User: The target is a DNA-binding helix-turn-helix protein from Lentilactobacillus hilgardii.

Target sequence: MIDTNYIKQLRIENHYSQIELSRILGFKTAEKYSRRENGIYNFKAQEIFLLAKFYGIPMEKFFTRKCANSEQIAAKSN

Starting antibody Fv, numbered sequentially along each chain: VH: QVQLQQSGADLVRPGASVKLSCTASGFTVTVYYIHWVKQRPEQGLEWIGRIDPSSGSTKYAPKFQDKATLTADTSSNTAYLQLSSLTSEDTAVYYCGRIFNQPSWGQGTTLTVSS VL: DIVMTQSQKLMSTSVGDRVSITCKASQIVDKFVAWYQQKPGQSPKPLIYLASIRYTGVPDRFTGSGSGTDFTLTINNVQSDDLADYFCLQDLYSSYTFGAGTKLELK

Computed backbone of the complex, before any changes:
């Protein structure tokens, strides 16, 4: 599952507009990006790959694995 | 005010090892890949590899697989490049940074290997 | 490894000219090419990413083009501040690879 809240946070923290990111993803309109960031329409795998490249962030960080990963990490740490 | 501060110039003998450091300020190193690049005047720029400091996961260019070891210390917000079995071919400037968009490059560390 | 070939090592130009620096990939890299500028004693400065998108703060006279294997950095209205080394980088496949560079100098 794609972590759209994290994607929004990254954009705001890095001072990008939705228009700028829609250009990076090859969208003709900012509305296409806005729909995806707000969870109305799903990001495609290629779009997540481009975001990961754009930010220089490991691609896996754009996905929610919260409950399973947090429990696995906590169990290993204990 | 994202910065990467690299360790100072070093002069070493062939056969030794060296560990170069790259300390981030203005961002948490665990968020991004940290890349290392070698530059020689006649050879240009060469990508050495990358590390995800949060997991310790690394990837190396084949040429550097047996030469370089990338590590990180998240508590000090620092990434490291260790170079082993040094030869004159390792004389270069070494950069750390975020390579793709929004790059933040360190100032470079000059390594001289002299017999 | 993917070889990035910059066929011109040295280019001479005059202020106000238009120059084109080329870079050819040994395999298809789609649009995953970046361009860097480097002046003596400085770290490389990014100019272009994704073949054609300028990094923030890069003057409009720098334009990038190409897709697949053939890429071009064009500098319109060359200024004296543009005299530097220019490198392409493919950043689709690790190991990421740089071109050998093109030095731009005044006639």
């Amino acid at each position: 599952m794609i972590d759209t809240n994290y994607i929004k946070q990254l954009r705001i923290e890095n001072h990008y507009s939705q228009i700028e990111l829609s250009r990076i993803l090859g969208f003709k309109t900012a509305e296409k990006y806005s729909r995806r960031e707000n969870g109305i329409y799903n990001f495609k795998a290629q779009e997540i790959f481009l975001l990961a490249k754009f930010y220089g962030i490991p691609m896996e960080k754009f996905f929610t694995r919260k409950c399973a990963n947090s429990e696995q990490i906590a169990a290993k740490s204990n | 005010q994202v910065q990467l501060q690299q360790s100072g110039a070093d002069l070493v003998r062939p056969g030794a090892s060296v560990k170069l450091s790259c300390t981030a300020s203005g961002f948490t190193v665990t968020v991004y890949y940290i890349h290392w690049v070698k530059q020689r005047p006649e050879q240009g720029l060469e990508w050495i590899g990358r590390i995800d400091p949060s997991s310790g996961s690394t990837k190396y260019a084949p040429k550097f697989q047996d030469k370089a070891t990338l590590t990180a210390d998240t508590s000090s917000n620092t990434a490291y490049l260790q170079l082993s079995s040094l030869t004159s071919e390792d004389t270069a400037v070494y950069y750390c940074g975020r390579i793709f968009n929004q790059p933040s490059w360190g100032q470079g560390t000059t390594l001289t290997v002299s017999s | 490894d993917i070889v990035m070939t910059q066929s011109q090592k040295l280019m001479s130009t005059s202020v106000g000219d238009r120059v084109s620096i080329t870079c050819k990939a040994s395999q298809i890299v789609d649009k995953f090419v970046a361009w860097y500028q480097q002046k003596p004693g400085q770290s490389p400065k990014p100019l272009i990413y994704l073949a054609s998108i300028r990094y923030t703060g890069v003057p409009d006279r720098f334009t990038g083009s190409g897709s697949g294997t053939d890429f071009t950095l064009t500098i319109n209205n060359v200024q004296s501040d543009d005299l530097a080394d220019y490198f392409c980088l493919q950043d689709l496949y690790s190991s990421y690879t740089f071109g050998a560079g093109t030095k731009l100098e005044l006639k």

Advisor: Every structure and outcome here comes from a computational prediction, with nothing measured in a lab.

User: Heavy-chain Y33 has a backbone hydrogen bond with target G56 and rests against I57 and P58. Heavy-chain S54 hydrogen-bonds to target K61, and light-chain L92 touches target F49. Any binding benefit from heavy-chain Y33Q and S54D with light-chain L92S?

Advisor: None. The combination is a predicted liability, so the starting design remains the reference. Heavy-chain D54 forms a salt bridge with target K61, and heavy-chain Q33 keeps the backbone bond but loses target I57. Light-chain S92 only grazes target F49 and K53. Lost hydrophobic packing may outweigh the new charge pair, though no single mutation can be blamed.

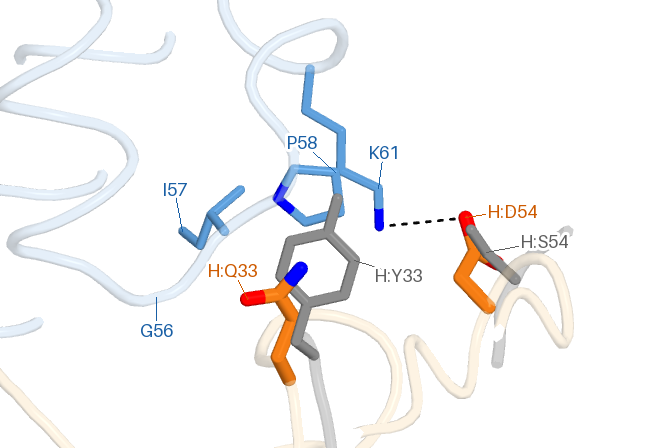
Heavy-chain Y33Q and S54D beside target G56, I57, P58 and K61, with old side chains gray, new ones orange and target residues blue. Only one of the repeated predictions is pictured each time, with dashes for its possible hydrogen bonds; the text counts only contacts that most of the models share.

User: Heavy-chain Y32, like Y33, lies against target I57, while heavy-chain F100 meets target K53. Should I prioritize heavy-chain Y32W, Y33T and F100M when choosing binders to make?

Advisor: No, deprioritize this variant; predicted binding falls, and the reference stands. Heavy-chain W32 reaches target L10, N14, Y55 and I57, but heavy-chain T33 loses target I57, and heavy-chain M100 hardly meets the target. The larger ring apparently cannot make up for removing aromatic side chains elsewhere.

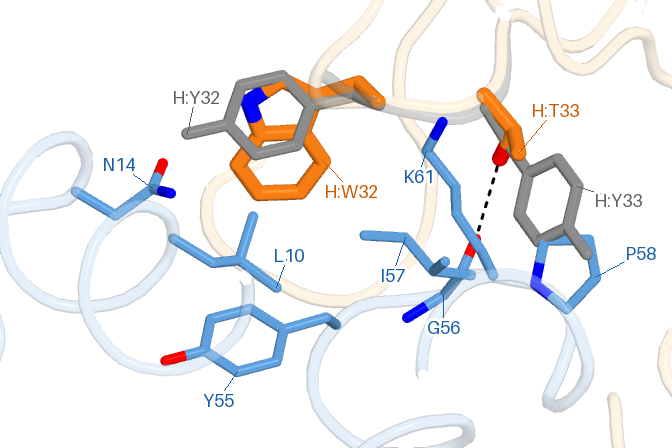
Heavy-chain Y32W and Y33T near target L10, N14, Y55, I57 and P58, with the old binder laid onto the new pose.

User: Light-chain I53, in CDR-L2, touches target I24. Is complex formation favoured or disfavoured by light-chain I53F?

Advisor: Favoured in the prediction, and this variant becomes the reference. The phenylalanine keeps target I24 and adds R23, probably because a broad ring covers more of that surface. Elsewhere, heavy-chain Y32 gains a hydrogen bond to target N14, and heavy-chain N101 settles against target Y16.

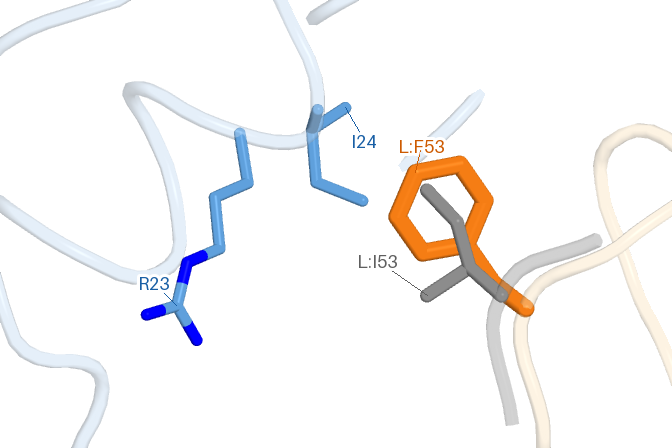
Light-chain I53F beside target R23 and I24.

User: In CDR-H3, heavy-chain F100 now contacts target K53, F54 and G56. Heavy-chain N101 touches target N14, Y16 and Y55, hydrogen-bonding to Y16 and the F54 backbone. Light-chain F53 covers target R23 and I24. Should heavy-chain F100D and N101Q with light-chain F53W be avoided?

Advisor: No, they boost predicted binding, and all three carry forward into the reference. Heavy-chain Q101 keeps those hydrogen bonds and adds another to target N14, which heavy-chain Y32 releases. Heavy-chain D100 sits against target Y55 and G56, while light-chain W53 spans target Y16, I24 and F54. Light-chain K31 and Y49 gain hydrogen bonds to the target backbone at I24 and K53, respectively. Glutamine's reach and tryptophan's larger face plausibly help, but this variant cannot separate their contributions.

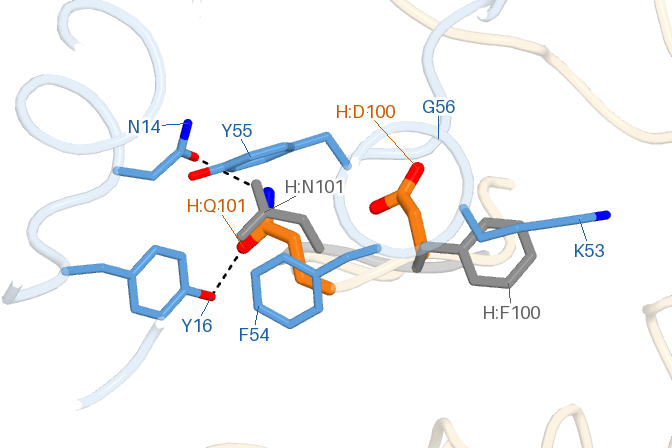
Heavy-chain N101Q and F100D among target N14, Y16, K53, F54, Y55 and G56.

User: Heavy-chain I99 only brushes target K53. Light-chain F32 lies against target F49, L50 and K53, and light-chain L92 against target F49. If I introduce heavy-chain I99N with light-chain F32Y and L92Y, what happens to binding?

Advisor: Predicted binding decreases sharply, so the reference is unchanged. No reliable bound arrangement emerges, which leaves no new contacts to explain the loss or assign it to one mutation.

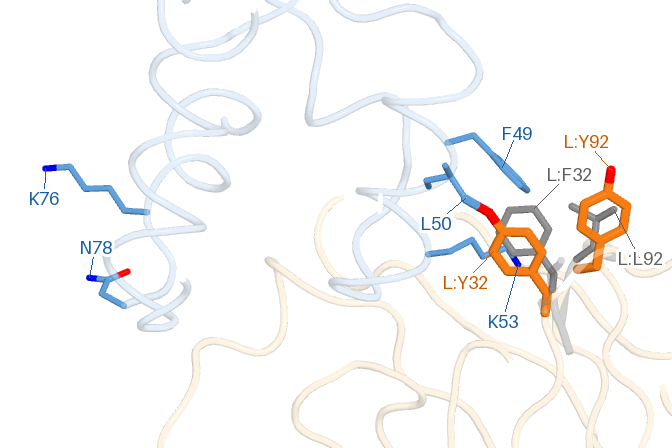
Light-chain F32Y and L92Y, with target residues including F49, L50 and K53.

User: Heavy-chain Q102 grazes target N14, light-chain W53 covers target Y16, I24 and F54, and light-chain L92 still meets target F49. Any binding benefit from heavy-chain Q102K with light-chain W53F and L92Y?

Advisor: No predicted benefit and no clear harm, so the reference stays. Heavy-chain K102 rests against target N14, and light-chain Y92 keeps target F49. Light-chain F53 returns to target R23 and I24, giving up Y16 and F54. Gains and losses may cancel, and tyrosine at light-chain 92 appears tolerable in this company.

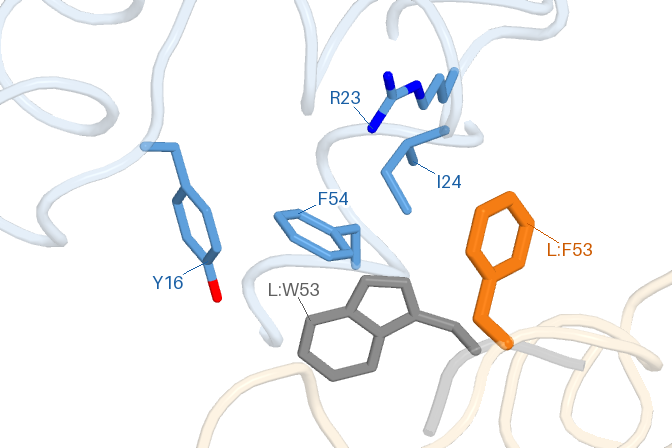
Light-chain W53F near target Y16, R23, I24 and F54.

User: Light-chain F32, in CDR-L1, sits on the target helix carrying F49, L50 and K53. Should I prioritize light-chain F32Y alone?

Advisor: No, deprioritize it; modelled binding falls steeply, and the reference keeps phenylalanine. The binder shifts, placing the tyrosine against target Y6 and K61, with a hydrogen bond to the K61 backbone. Heavy-chain T30 loses its own bond to target K61. The original patch may have no room or polar partner for the added hydroxyl. This mutation could also account for the earlier loss in the variant containing it.

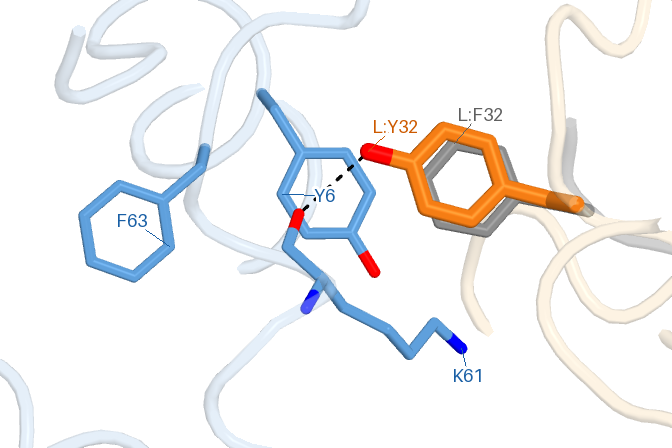
Light-chain F32Y with target Y6, K61 and F63, the old binder laid onto the new pose.

User: Heavy-chain Q101 hydrogen-bonds to target N14, Y16 and the F54 backbone, nestling among Y16, F54 and Y55. Light-chain L92 touches target F49, while light-chain S94 has no lasting contact. Is complex formation favoured or disfavoured by heavy-chain Q101P with light-chain L92Y and S94D?

Advisor: Strongly disfavoured in the prediction, so none is kept. Heavy-chain P101 still meets the aromatic residues but loses all those hydrogen bonds. Light-chain Y92 keeps target F49 and bonds through its backbone to target K53, while light-chain D94 stays unengaged. Proline, lacking both a backbone NH and a polar side chain, is the likeliest cause, although it is not isolated here.

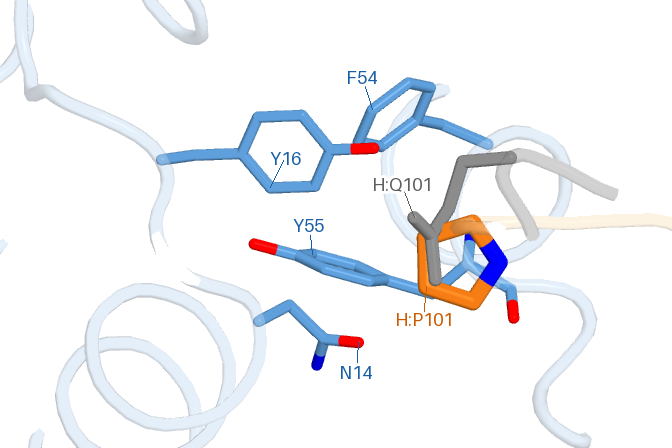
Heavy-chain Q101P among target N14, Y16, F54 and Y55.

User: Given that same network around the glutamine, should heavy-chain Q101T alone be avoided?

Advisor: Yes, predicted binding drops greatly, and the reference retains glutamine. Threonine still hydrogen-bonds to target Y16 and the F54 backbone, but loses the N14 bond and the packing against Y16 and Y55. Light-chain W53 also loses target Y16. Polarity alone seems insufficient, since a short, branched side chain probably cannot span this site.

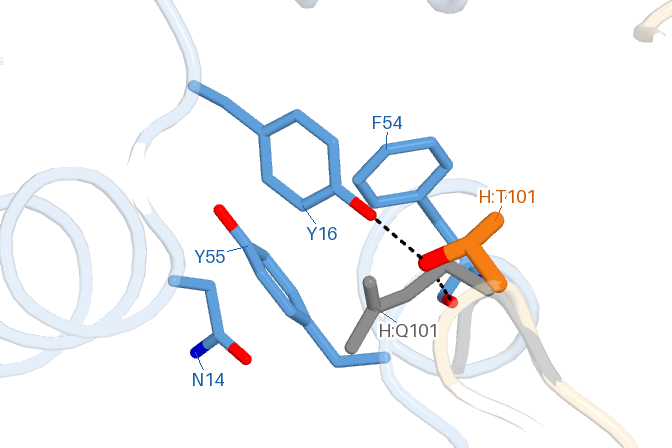
Heavy-chain Q101T beside target N14, Y16, F54 and Y55.

User: Light-chain Y93, in CDR-L3, makes no consistent target contact. Suppose I introduce light-chain Y93F. What happens to binding?

Advisor: Computed binding stays about level, and the reference holds. Phenylalanine finds no stable partner either, suggesting that this hydroxyl matters little to the interface.

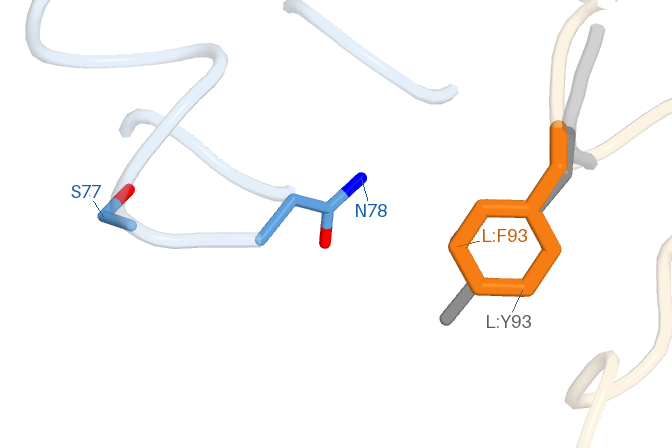
Light-chain Y93F with target S77 and N78.

User: Light-chain W53 bridges target Y16, I24 and F54. Any binding benefit from light-chain W53F by itself?

Advisor: None. It is a predicted liability, so tryptophan stays. Phenylalanine holds only target I24, and light-chain K31 and Y49 lose their hydrogen bonds to the target backbone. This isolates a contribution from tryptophan, whose larger ring probably both covers the patch and helps seat its neighbours. It also suggests that heavy-chain Q102K, light-chain L92Y or both offset this mutation earlier.

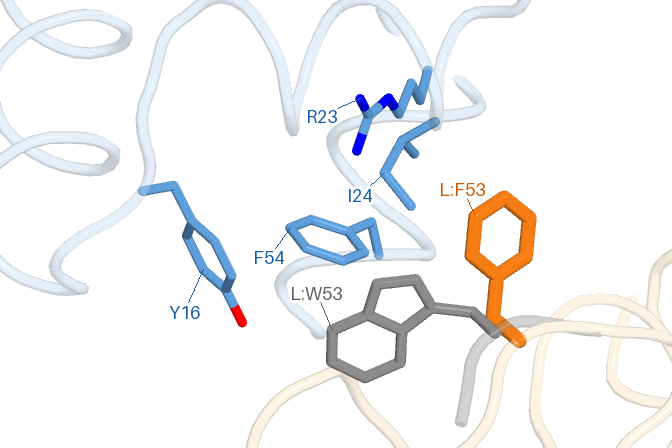
Light-chain W53F alongside target Y16, R23, I24 and F54.

User: Heavy-chain V31 touches target I57. Heavy-chain D52 rests on target P58, near E60, and forms a salt bridge with K61. Heavy-chain K59 has no regular partner. Should I prioritize heavy-chain V31S, D52K and K59S?

Advisor: No, deprioritize them; expected binding falls far below that of the reference, which stays. The complex is too uncertain to read new contacts from. Placing a positive charge next to target K61 could be costly, as could losing valine's hydrophobic contact, but neither is tested separately.

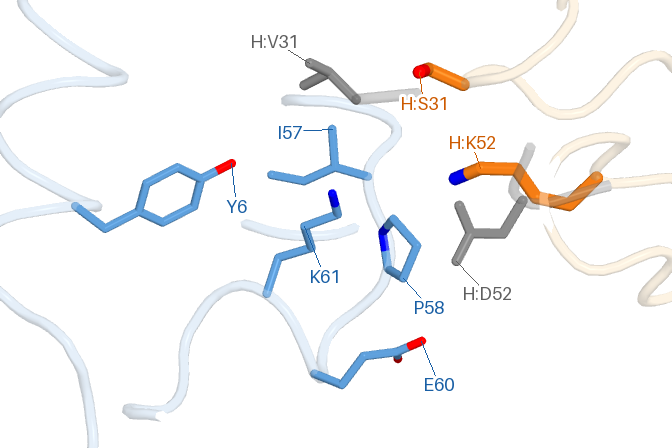
Heavy-chain D52K and V31S with target Y6, I57, P58, E60 and K61.

User: Heavy-chain Y33 lies along target G56, I57 and P58. Light-chain Y49, a framework residue, contacts target K53 and F54 and hydrogen-bonds to the K53 backbone. Light-chain Y93 remains unengaged. Is complex formation favoured or disfavoured by heavy-chain Y33M with light-chain Y49P and Y93N?

Advisor: Heavily disfavoured, as modelled, and the reference is retained. There is no dependable placement of the binder, so contacts cannot explain the result. Removing interface rings may cost packing, and proline might distort the framework leading into CDR-L2.

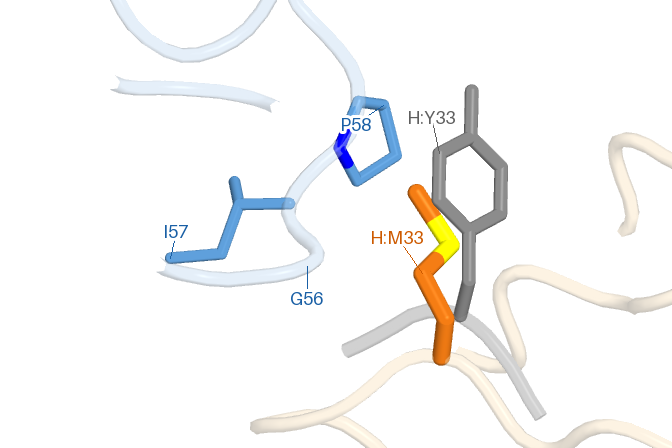
Heavy-chain Y33M near target G56, I57 and P58, with the variant laid onto the reference pose.

User: Heavy-chain R98, at the base of CDR-H3, only skims target Y55. Should heavy-chain R98L be avoided?

Advisor: Yes, predicted binding drops sharply, so arginine stays. No well-defined complex emerges, and the slight original contact does not explain so large a loss. Arginine may instead support the shape of the loop.

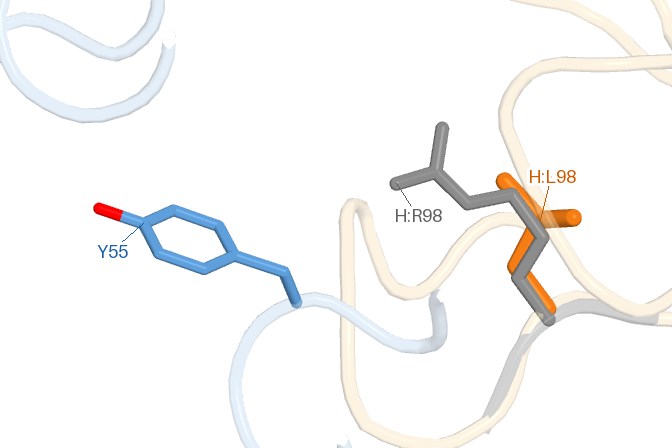
Heavy-chain R98L near target Y55, with the variant laid onto the reference pose.

User: Light-chain F32 still contacts target F49, L50 and K53. If I introduce light-chain F32V, what happens to binding?

Advisor: Modelled binding decreases greatly, and the mutation is not kept. Valine touches target F49 and K53 but no longer reaches L50. Together with the tyrosine result, this suggests a site that selects closely for phenylalanine's size and nonpolar ring.

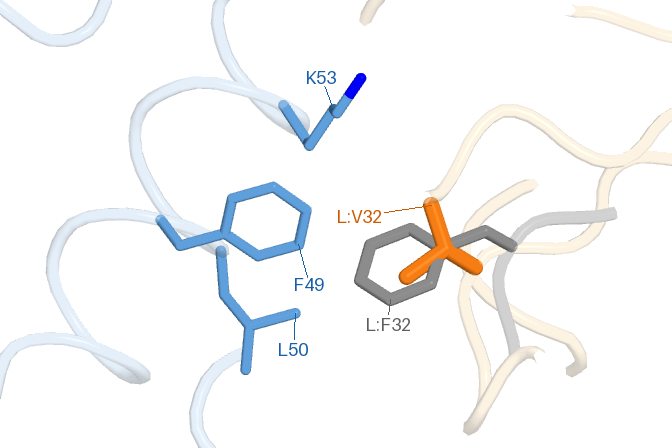
Light-chain F32V beside target F49, L50 and K53.

User: Which design is best overall, and what does this target want from a binder?

Advisor: The best carries heavy-chain F100D and N101Q with light-chain I53W. It is predicted to bind far better than the start, with a confidently modelled interface.

Final sequence: VH: QVQLQQSGADLVRPGASVKLSCTASGFTVTVYYIHWVKQRPEQGLEWIGRIDPSSGSTKYAPKFQDKATLTADTSSNTAYLQLSSLTSEDTAVYYCGRIDQQPSWGQGTTLTVSS VL: DIVMTQSQKLMSTSVGDRVSITCKASQIVDKFVAWYQQKPGQSPKPLIYLASWRYTGVPDRFTGSGSGTDFTLTINNVQSDDLADYFCLQDLYSSYTFGAGTKLELK

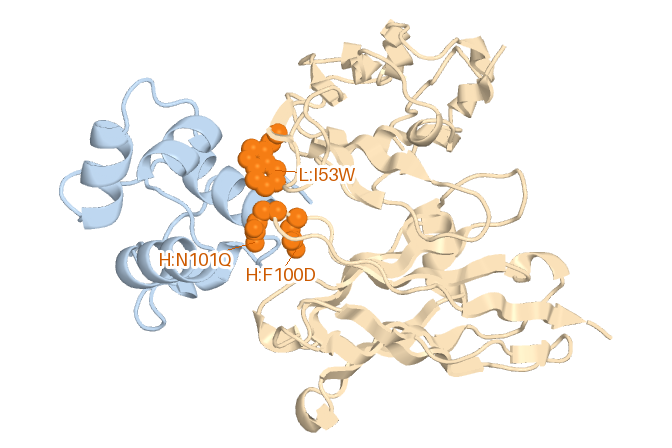
The whole final complex, with the target pale blue, the binder pale orange and side chains that differ from the start as orange spheres.

The predictions most clearly favour three side chains, each supported by single mutations. Heavy-chain 101 prefers glutamine, long and polar enough to hydrogen-bond with target N14 and Y16 while its backbone pairs with target F54. Light-chain 53 prefers a broad tryptophan across target Y16, I24 and F54. Light-chain 32 prefers phenylalanine against target F49, L50 and K53.

Less directly, because the evidence comes from combined mutations, they favour heavy-chain Y33 along target G56 to P58, acidic heavy-chain D52 beside target K61, and light-chain Y49 against target K53 and F54. Heavy-chain D100 belongs to the best design, but its own contribution is unknown.

They favour avoiding threonine and probably proline at heavy-chain 101, tyrosine or valine at light-chain 32, and smaller side chains at light-chain 53. They also favour keeping heavy-chain R98, even though it scarcely meets the target.